A binder for this F-box domain-containing protein from Bacteroidia had to cover a helical surface where leucines, isoleucines and aromatic rings lay among lysines and histidines. The chemical problem was to bury the greasy side chains without leaving their polar neighbours short of partners.

Target sequence: MPTKGLKKYLKTLSTEELINHIVDLDRKYKQVQEHHEVYLASDLSKFIEKQKEIIKNEFFPIRGLPKMRLSVARKAISDAKKMEFPPEAMADLMLVYVETGVNFANDFGDNNESFYDSMEKMYRDALIFIHIEGLQEKFKESAWEIVEKANDTGWGFHETLSDFFFEYYS

Starting minibinder, 83 residues: MSLEEYKELREEIRDELIEAIVEYEANLAKLPEMIEEAGSEEDEEAVEKFLHKLSIHFLFIIKKAIKLVEVEEKVEELEEELQ

Modelled complex:
């Protein structure tokens, strides 16, 4: 439990020694090792893709009409936040929500005001998050592509997304 | 990036990795008592939730370790170019 002593020790280790220490941690408790193996084998990207699929299914289901339950799509994002996803994965997921909405608007025409309000809010929230986390360069291109995709959408949506983009990317 | 910028990045990643390991070990140390004291369905759900969080933290540690190795290789590559 002496975190200060552990930190001091770890700082003395080479990169190879740190990796060996990490391997030793994985092996310390069999129950923990087995639990980690399930998640490592499932790959973080599989879980991220599952959350993306939940969002996309509300707008582009395999069968039937789009349900467009915005609260269900946003819950996929809040569930990822509760699971403490890495910031890069969180930013990506937030942008997928907006991109999916833009794609839907392009394919199926105008939607109600609350739809566009939700997309605009999430887009701005994503940009704020990206800047707080220092991820500006990683997401600049994809954030701009969303604005470009919205060019043919309804009134003020493209302009609002564009205004938000340039507020955070000069 | 310059060699000096990669060296700075290496130290940043190394610091982040060490902090993550310290935090993980502190949480891991709680687990034996939590398991031993679990006697209800609610307690068992709490243990499973805790194990889940440990797994996510461990995955973060693995990703940082991989990044550290990559940056270290780049530093070595650039140092050889100066020779």
């Amino acid at each position: 439990m002496p975190t200060k002593g552990l930190k001091k020790y770890l700082k003395t280790l080479s990169t190879e020694e740190l990796i060996n220490h990490i391997v030793d941690l994985d092996r310390k408790y069999k129950q923990v090792q087995e639990h980690h193996e399930v998640y490592l084998a499932s790959d973080l990207s599989k879980f991220i893709e599952k959350q993306k699929e939940i969002i996309k299914n509300e707008f582009f289901p395999i069968r039937g009409l789009p349900k467009m339950r915005l609260s269900v799509a946003r819950k996929a994002i809040s569930d990822a936040k509760k699971m403490e996803f890495p910031p890069e994965a969180m930013a990506d997921l937030m942008l997928v929500y907006v991109e999916t909405g833009v794609n839907f608007a392009n394919d199926f025409g105008d939607n109600n005001e609350s739809f566009y309000d939700s997309m605009e809010k999430m887009y701005r929230d994503a940009l704020i998050f990206i800047h707080i986390e220092g991820l500006q360069e990683k997401f600049k291109e994809s954030a701009w592509e969303i604005v470009e995709k919205a060019n043919d959408t309804g009134w003020g949506f493209h302009e609002t997304l564009s205004d938000f983009f340039f507020e955070y990317y000069s | 990036m310059s060699l000096e910028e990669y060296k700075e990045l290496r130290e940043e990643i190394r610091d982040e990795l060490i902090e993550a390991i310290v935090e993980y070990e502190a949480n891991l140390a709680k687990l034996p008592e939590m398991i031993e004291e679990a006697g209800s369905e609610e307690d068992e759900e709490a243990v499973e939730k805790f194990l889940h969080k440990l797994s996510i933290h461990f995955l973060f540690i693995i990703k940082k370790a991989i990044k550290l190795v990559e940056v270290e290789e780049k530093v070595e590559e650039l140092e050889e170019e100066l020779q």

Nothing was measured in a lab; every structure and outcome here was computed.

The first mutant had tryptophan in place of Glu19 and proline in place of Leu28 in helix 1, plus asparagine in place of Glu72 in helix 2. It was predicted to lose a great deal of affinity, and no reliable complex emerged. Glu19 had formed a salt bridge with target Lys7, Leu28 had rested against target Tyr29 and Val32, and Glu72 had hydrogen-bonded to target Thr15. A helix-distorting proline was a plausible culprit, though it was not tested alone.

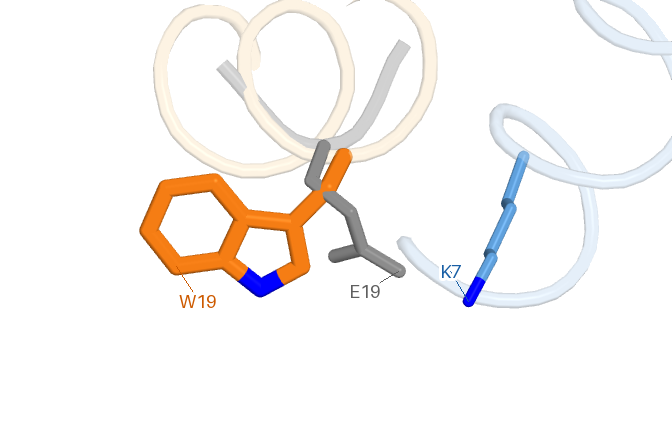
Tryptophan in place of Glu19, overlaid on the earlier pose near target Lys7, with the old side chain gray, the new one orange and the target residue blue. In every panel, a dashed line is a polar contact in that particular model; some don't hold up in repeat predictions, and the text doesn't count them.

Aspartate in place of Glu19, tyrosine in place of Leu31 and phenylalanine in place of Leu59 made a keeper, predicted to bind far better. Asp19 kept the salt bridge. Both leucines had only grazed the target, whereas Tyr31 lay against target Tyr29 and Val32 and hydrogen-bonded to its Gln31, while Phe59 reached target Tyr39 and Leu40. The larger rings probably filled unused space. This mutant became the working design.

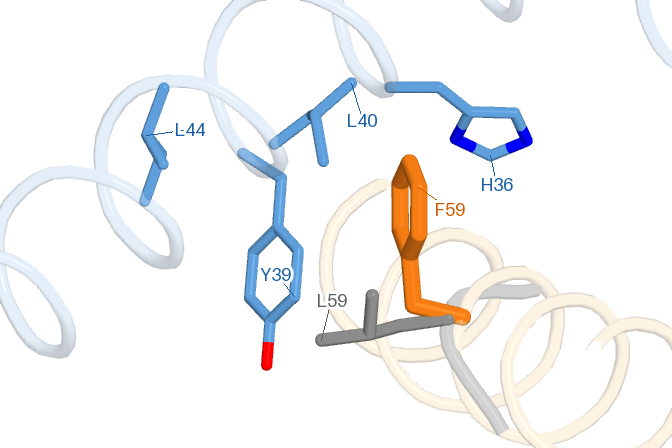
Phenylalanine in place of Leu59, with target His36, Tyr39, Leu40 and Leu44.

For valine in place of Phe60, in helix 2, the computed call was better. The phenylalanine had lacked a steady partner, while valine touched target Lys82. Nearby contacts shifted away from target Tyr39, and binder His52 gained target Phe47 and Lys50, so the smaller residue may have let the helix settle differently. Val60 was carried forward.

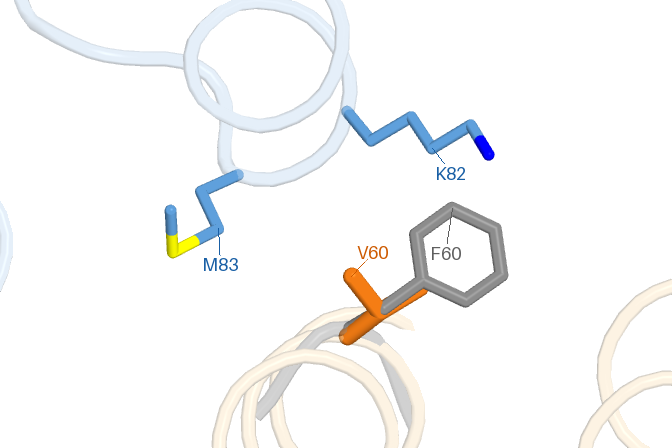
Valine in place of Phe60, with the old binder overlaid on the new pose beside target Lys82 and Met83.

Binding-wise, the mutant with glutamate in place of both Ala29 and Lys49 was modelled as improved. Lys49 had sat close to target Arg69, so reversing its charge plausibly relieved repulsion. Neither new glutamate made more than glancing contact, but binder Glu48 gained a salt bridge to target Lys50. Both mutations joined the working design.

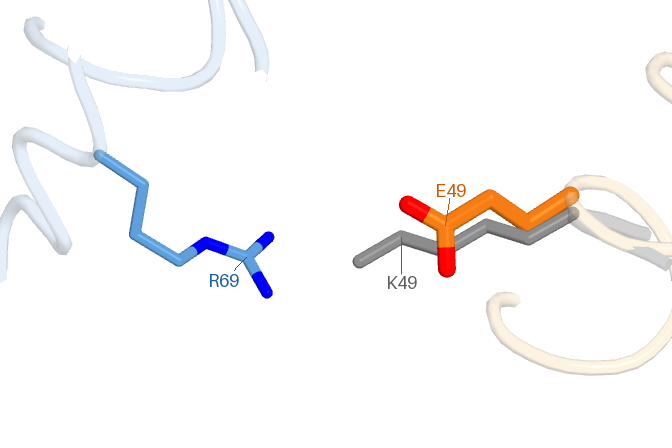
Glutamate in place of Lys49, near target Arg69.

With glutamate in place of Asp15, aspartate in place of His52 and asparagine in place of Gln83, predicted affinity stayed about level. Glu15 and Asp52 formed salt bridges with target Lys7 and Lys50 respectively, and the binder's terminal residue still had no steady partner. However, position 52 gave up target Phe47 and Gln51, and binder Glu48 lost its bridge. The gains and losses may have cancelled, and the working design stood.

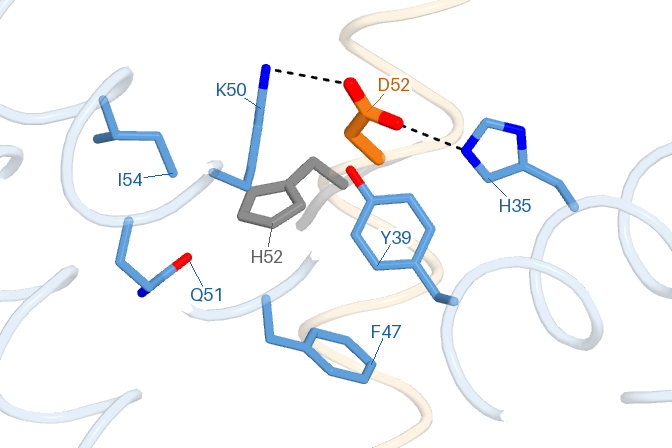
Aspartate in place of His52, with target His35, Tyr39, Phe47, Lys50 and Gln51.

Aspartate in place of Ile18 with histidine in place of Tyr24 was one to drop, predicted to bind far worse. In helix 1, Ile18 had nestled among target Lys7, Leu10, Lys11 and Leu18, while Tyr24 had covered target Leu25 and hydrogen-bonded to its His36. Those contacts vanished and the binder took a different pose. Burying a carboxylate is costly, which could explain this, though losing the tyrosine may also have mattered.

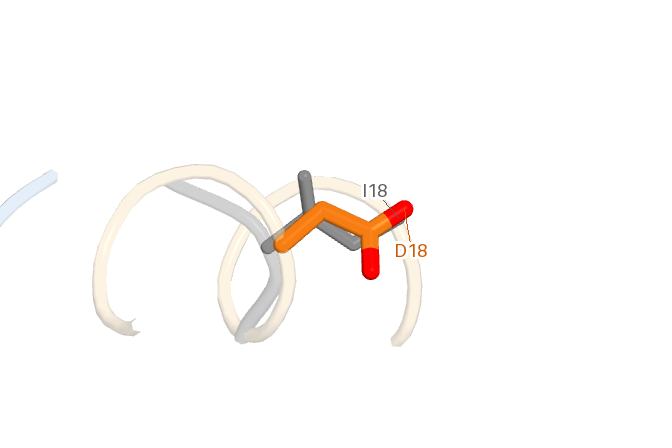
Aspartate in place of Ile18, with the old binder overlaid on the new pose and no target residue near enough to draw.

For alanine in place of Glu25, the computed call was no real difference. Alanine still touched target Leu25 but gave up target Leu6 and a hydrogen bond to its His21. That bond apparently added little, as is common when water can substitute. The working design kept Glu25.

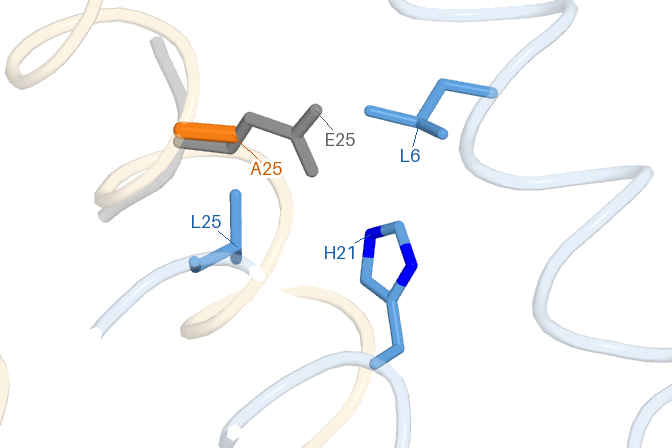
Alanine in place of Glu25, with target Leu6, His21 and Leu25.

Predicted binding was essentially unchanged with aspartate in place of both His52 and Glu72. Asp72 preserved the hydrogen bond to target Thr15. Asp52 engaged target His35, Tyr39 and Lys50, but binder Glu48 lost its bonds to that same histidine and lysine. One acid seemed merely to take over from another, and neither mutation was kept.

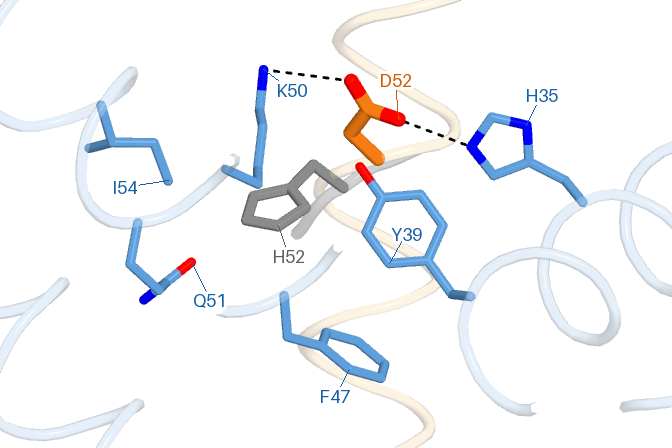
Aspartate in place of His52, among target His35, Tyr39, Phe47 and Lys50.

The mutant with aspartate in place of Phe59 and phenylalanine in place of Glu72 was expected to lose much of its affinity. In the working design, Phe59 occupied a hydrophobic patch of target Leu40, Leu44, Phe47 and Met83. Aspartate kept only the first of those contacts and brought a negative charge near target Asp43, both likely penalties. Phe72 still touched target Thr15, but without the hydrogen bond.

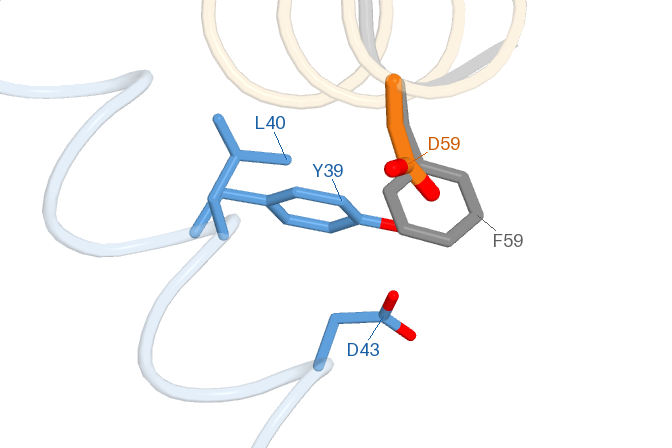
Aspartate in place of Phe59, with the old binder overlaid on the new pose near target Tyr39, Leu40 and Asp43.

Valine in place of Glu25, threonine in place of His52 and tryptophan in place of Phe59 gave a mutant to discard, with far weaker modelled binding. Val25 lost the apparently dispensable hydrogen bond, Thr52 retained only target Tyr39, and Trp59 reached only target Leu40 and Leu44. Both helix 2 positions thus let go of target Phe47, suggesting that fit counted for more than ring size.

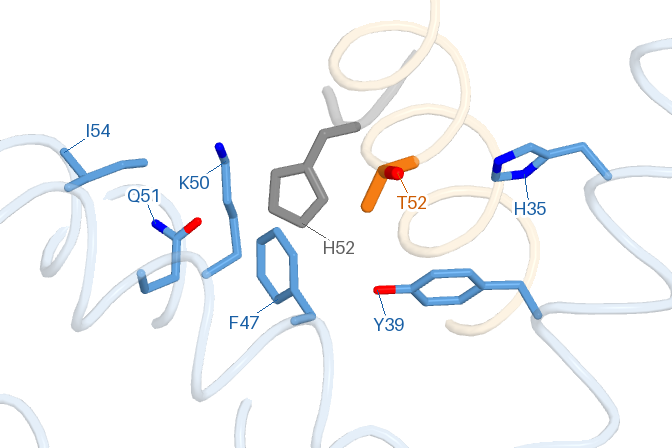
Threonine in place of His52, with target Tyr39, Phe47, Lys50 and Gln51.

For tryptophan in place of Tyr31, proline in place of Phe59 and aspartate in place of Glu72, the computed call was far worse. Trp31 kept its neighbours but lost the hydrogen bond to target Gln31, while Asp72 held its bond to target Thr15. Pro59 surrendered target Leu44 and Met83 and, lacking a backbone NH, may have disturbed helix 2.

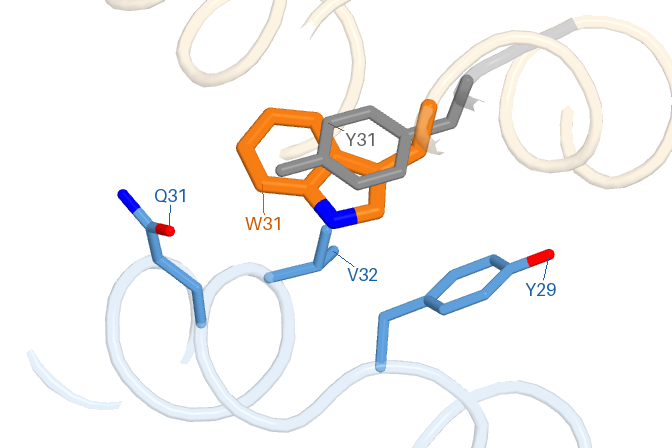
Tryptophan in place of Tyr31, with target Tyr29, Gln31 and Val32.

With threonine in place of Glu25, histidine in place of Leu54 and tyrosine in place of Ile56, predicted binding was severely impaired. Thr25 touched only target Leu6, and the more polar His54 merely brushed target Val32, where leucine had packed. Tyr56 kept the isoleucine's partners and added a hydrogen bond to the backbone of target Asp79, but binder Val60 lost target Lys82. Poorer packing may have outweighed the new bond.

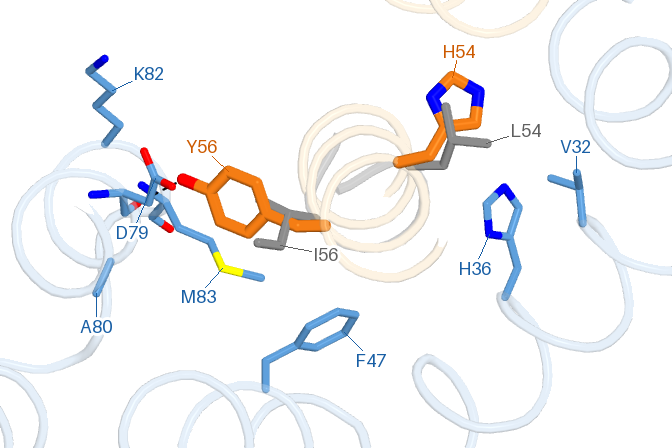
Tyrosine in place of Ile56 and histidine in place of Leu54, with target Val32, His36, Phe47, Asp79 and Met83.

The mutant with glutamate in place of Ala26 and aspartate in place of His52 was expected to roughly match the working design's affinity. Glu26 picked up target Thr3 as binder Val22 lost it, and Asp52 again took target Lys50 from binder Glu48. These looked like even trades, and neither was adopted.

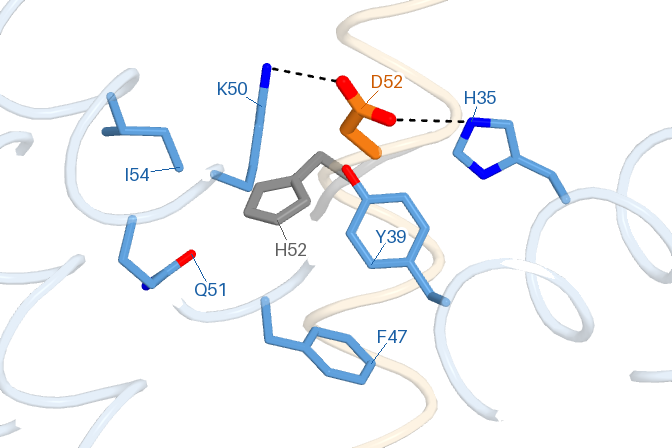
Aspartate in place of His52, beside target His35, Tyr39, Phe47 and Lys50.

Isoleucine in place of Tyr24, phenylalanine in place of Tyr31 and asparagine in place of Ile56 were dropped together, as predicted binding was far worse. The mutations removed both tyrosines, which had hydrogen-bonded to target His36 and Gln31, and put an amide where isoleucine had met target Phe47, Asp79 and Met83. No trustworthy pose emerged, so the blame could not be divided.

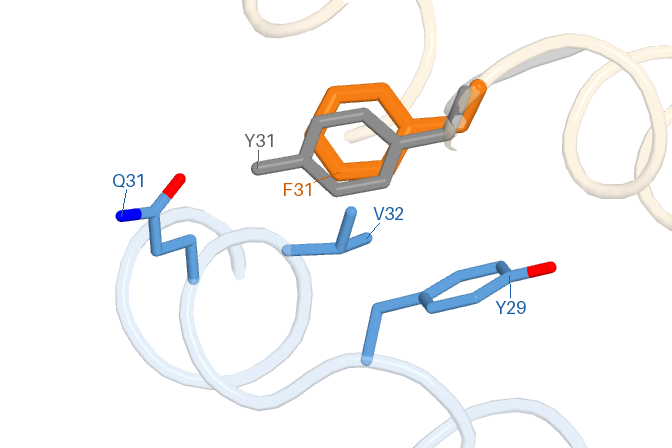
Phenylalanine in place of Tyr31, overlaid on the earlier pose with target Tyr29, Gln31 and Val32.

For leucine in place of Glu25 and valine in place of Glu45, the computed call was worse. Leu25 touched only target Leu25, just as the tolerated alanine had, and position 45 had no steady partner before or after. Elsewhere, binder Leu28 lost some packing and binder Glu48 its salt bridge, but other residues gained packing. The contacts did not clearly explain the result.

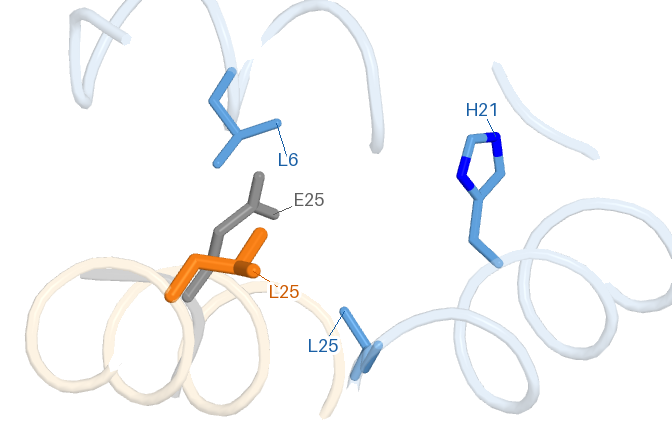
Leucine in place of Glu25, with target Leu6, His21 and Leu25.

The best design overall was the fourth mutant, carrying Asp19, Glu29, Tyr31, Glu49, Phe59 and Val60. Its interface was modelled with confidence, and it was predicted to bind far better than the starting design.

Final sequence: MSLEEYKELREEIRDELIDAIVEYEANLEKYPEMIEEAGSEEDEEAVEEFLHKLSIHFFVIIKKAIKLVEVEEKVEELEEELQ

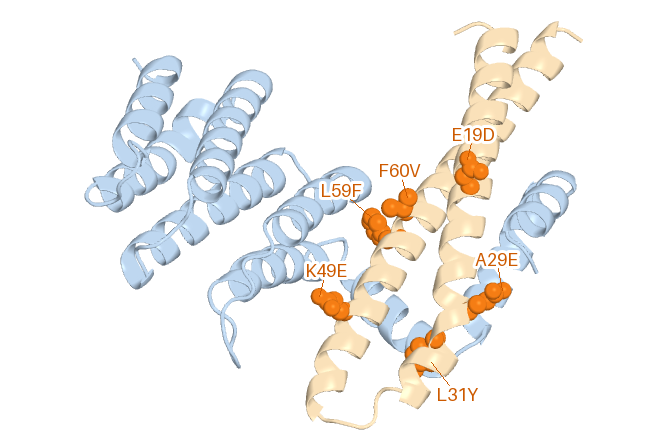
The final complex, with the target pale blue, the binder pale orange and the side chains that differ from the start as orange spheres.

The predictions favored hydrophobic packing along both binder helices. On helix 1, that meant an aliphatic Ile18 against target Leu10 and Leu18, with tyrosines at 24 and 31 that both packed and hydrogen-bonded. On helix 2, it meant Leu54 against target Val32, Ile56 and Phe59 on the patch around target Phe47 and Met83, and a compact valine at 60. Of these, only the valine was tested alone.

The predictions also favored a design with acids near target Lys7, Lys50 and Arg69, although further salt bridges brought no clear gain. Binder position 25 tolerated alanine, and positions 52 and 72 tolerated aspartate. The predictions went against mutants that put proline in a helix, placed polar or charged side chains on the hydrophobic patches, or replaced Phe59, even with a larger ring.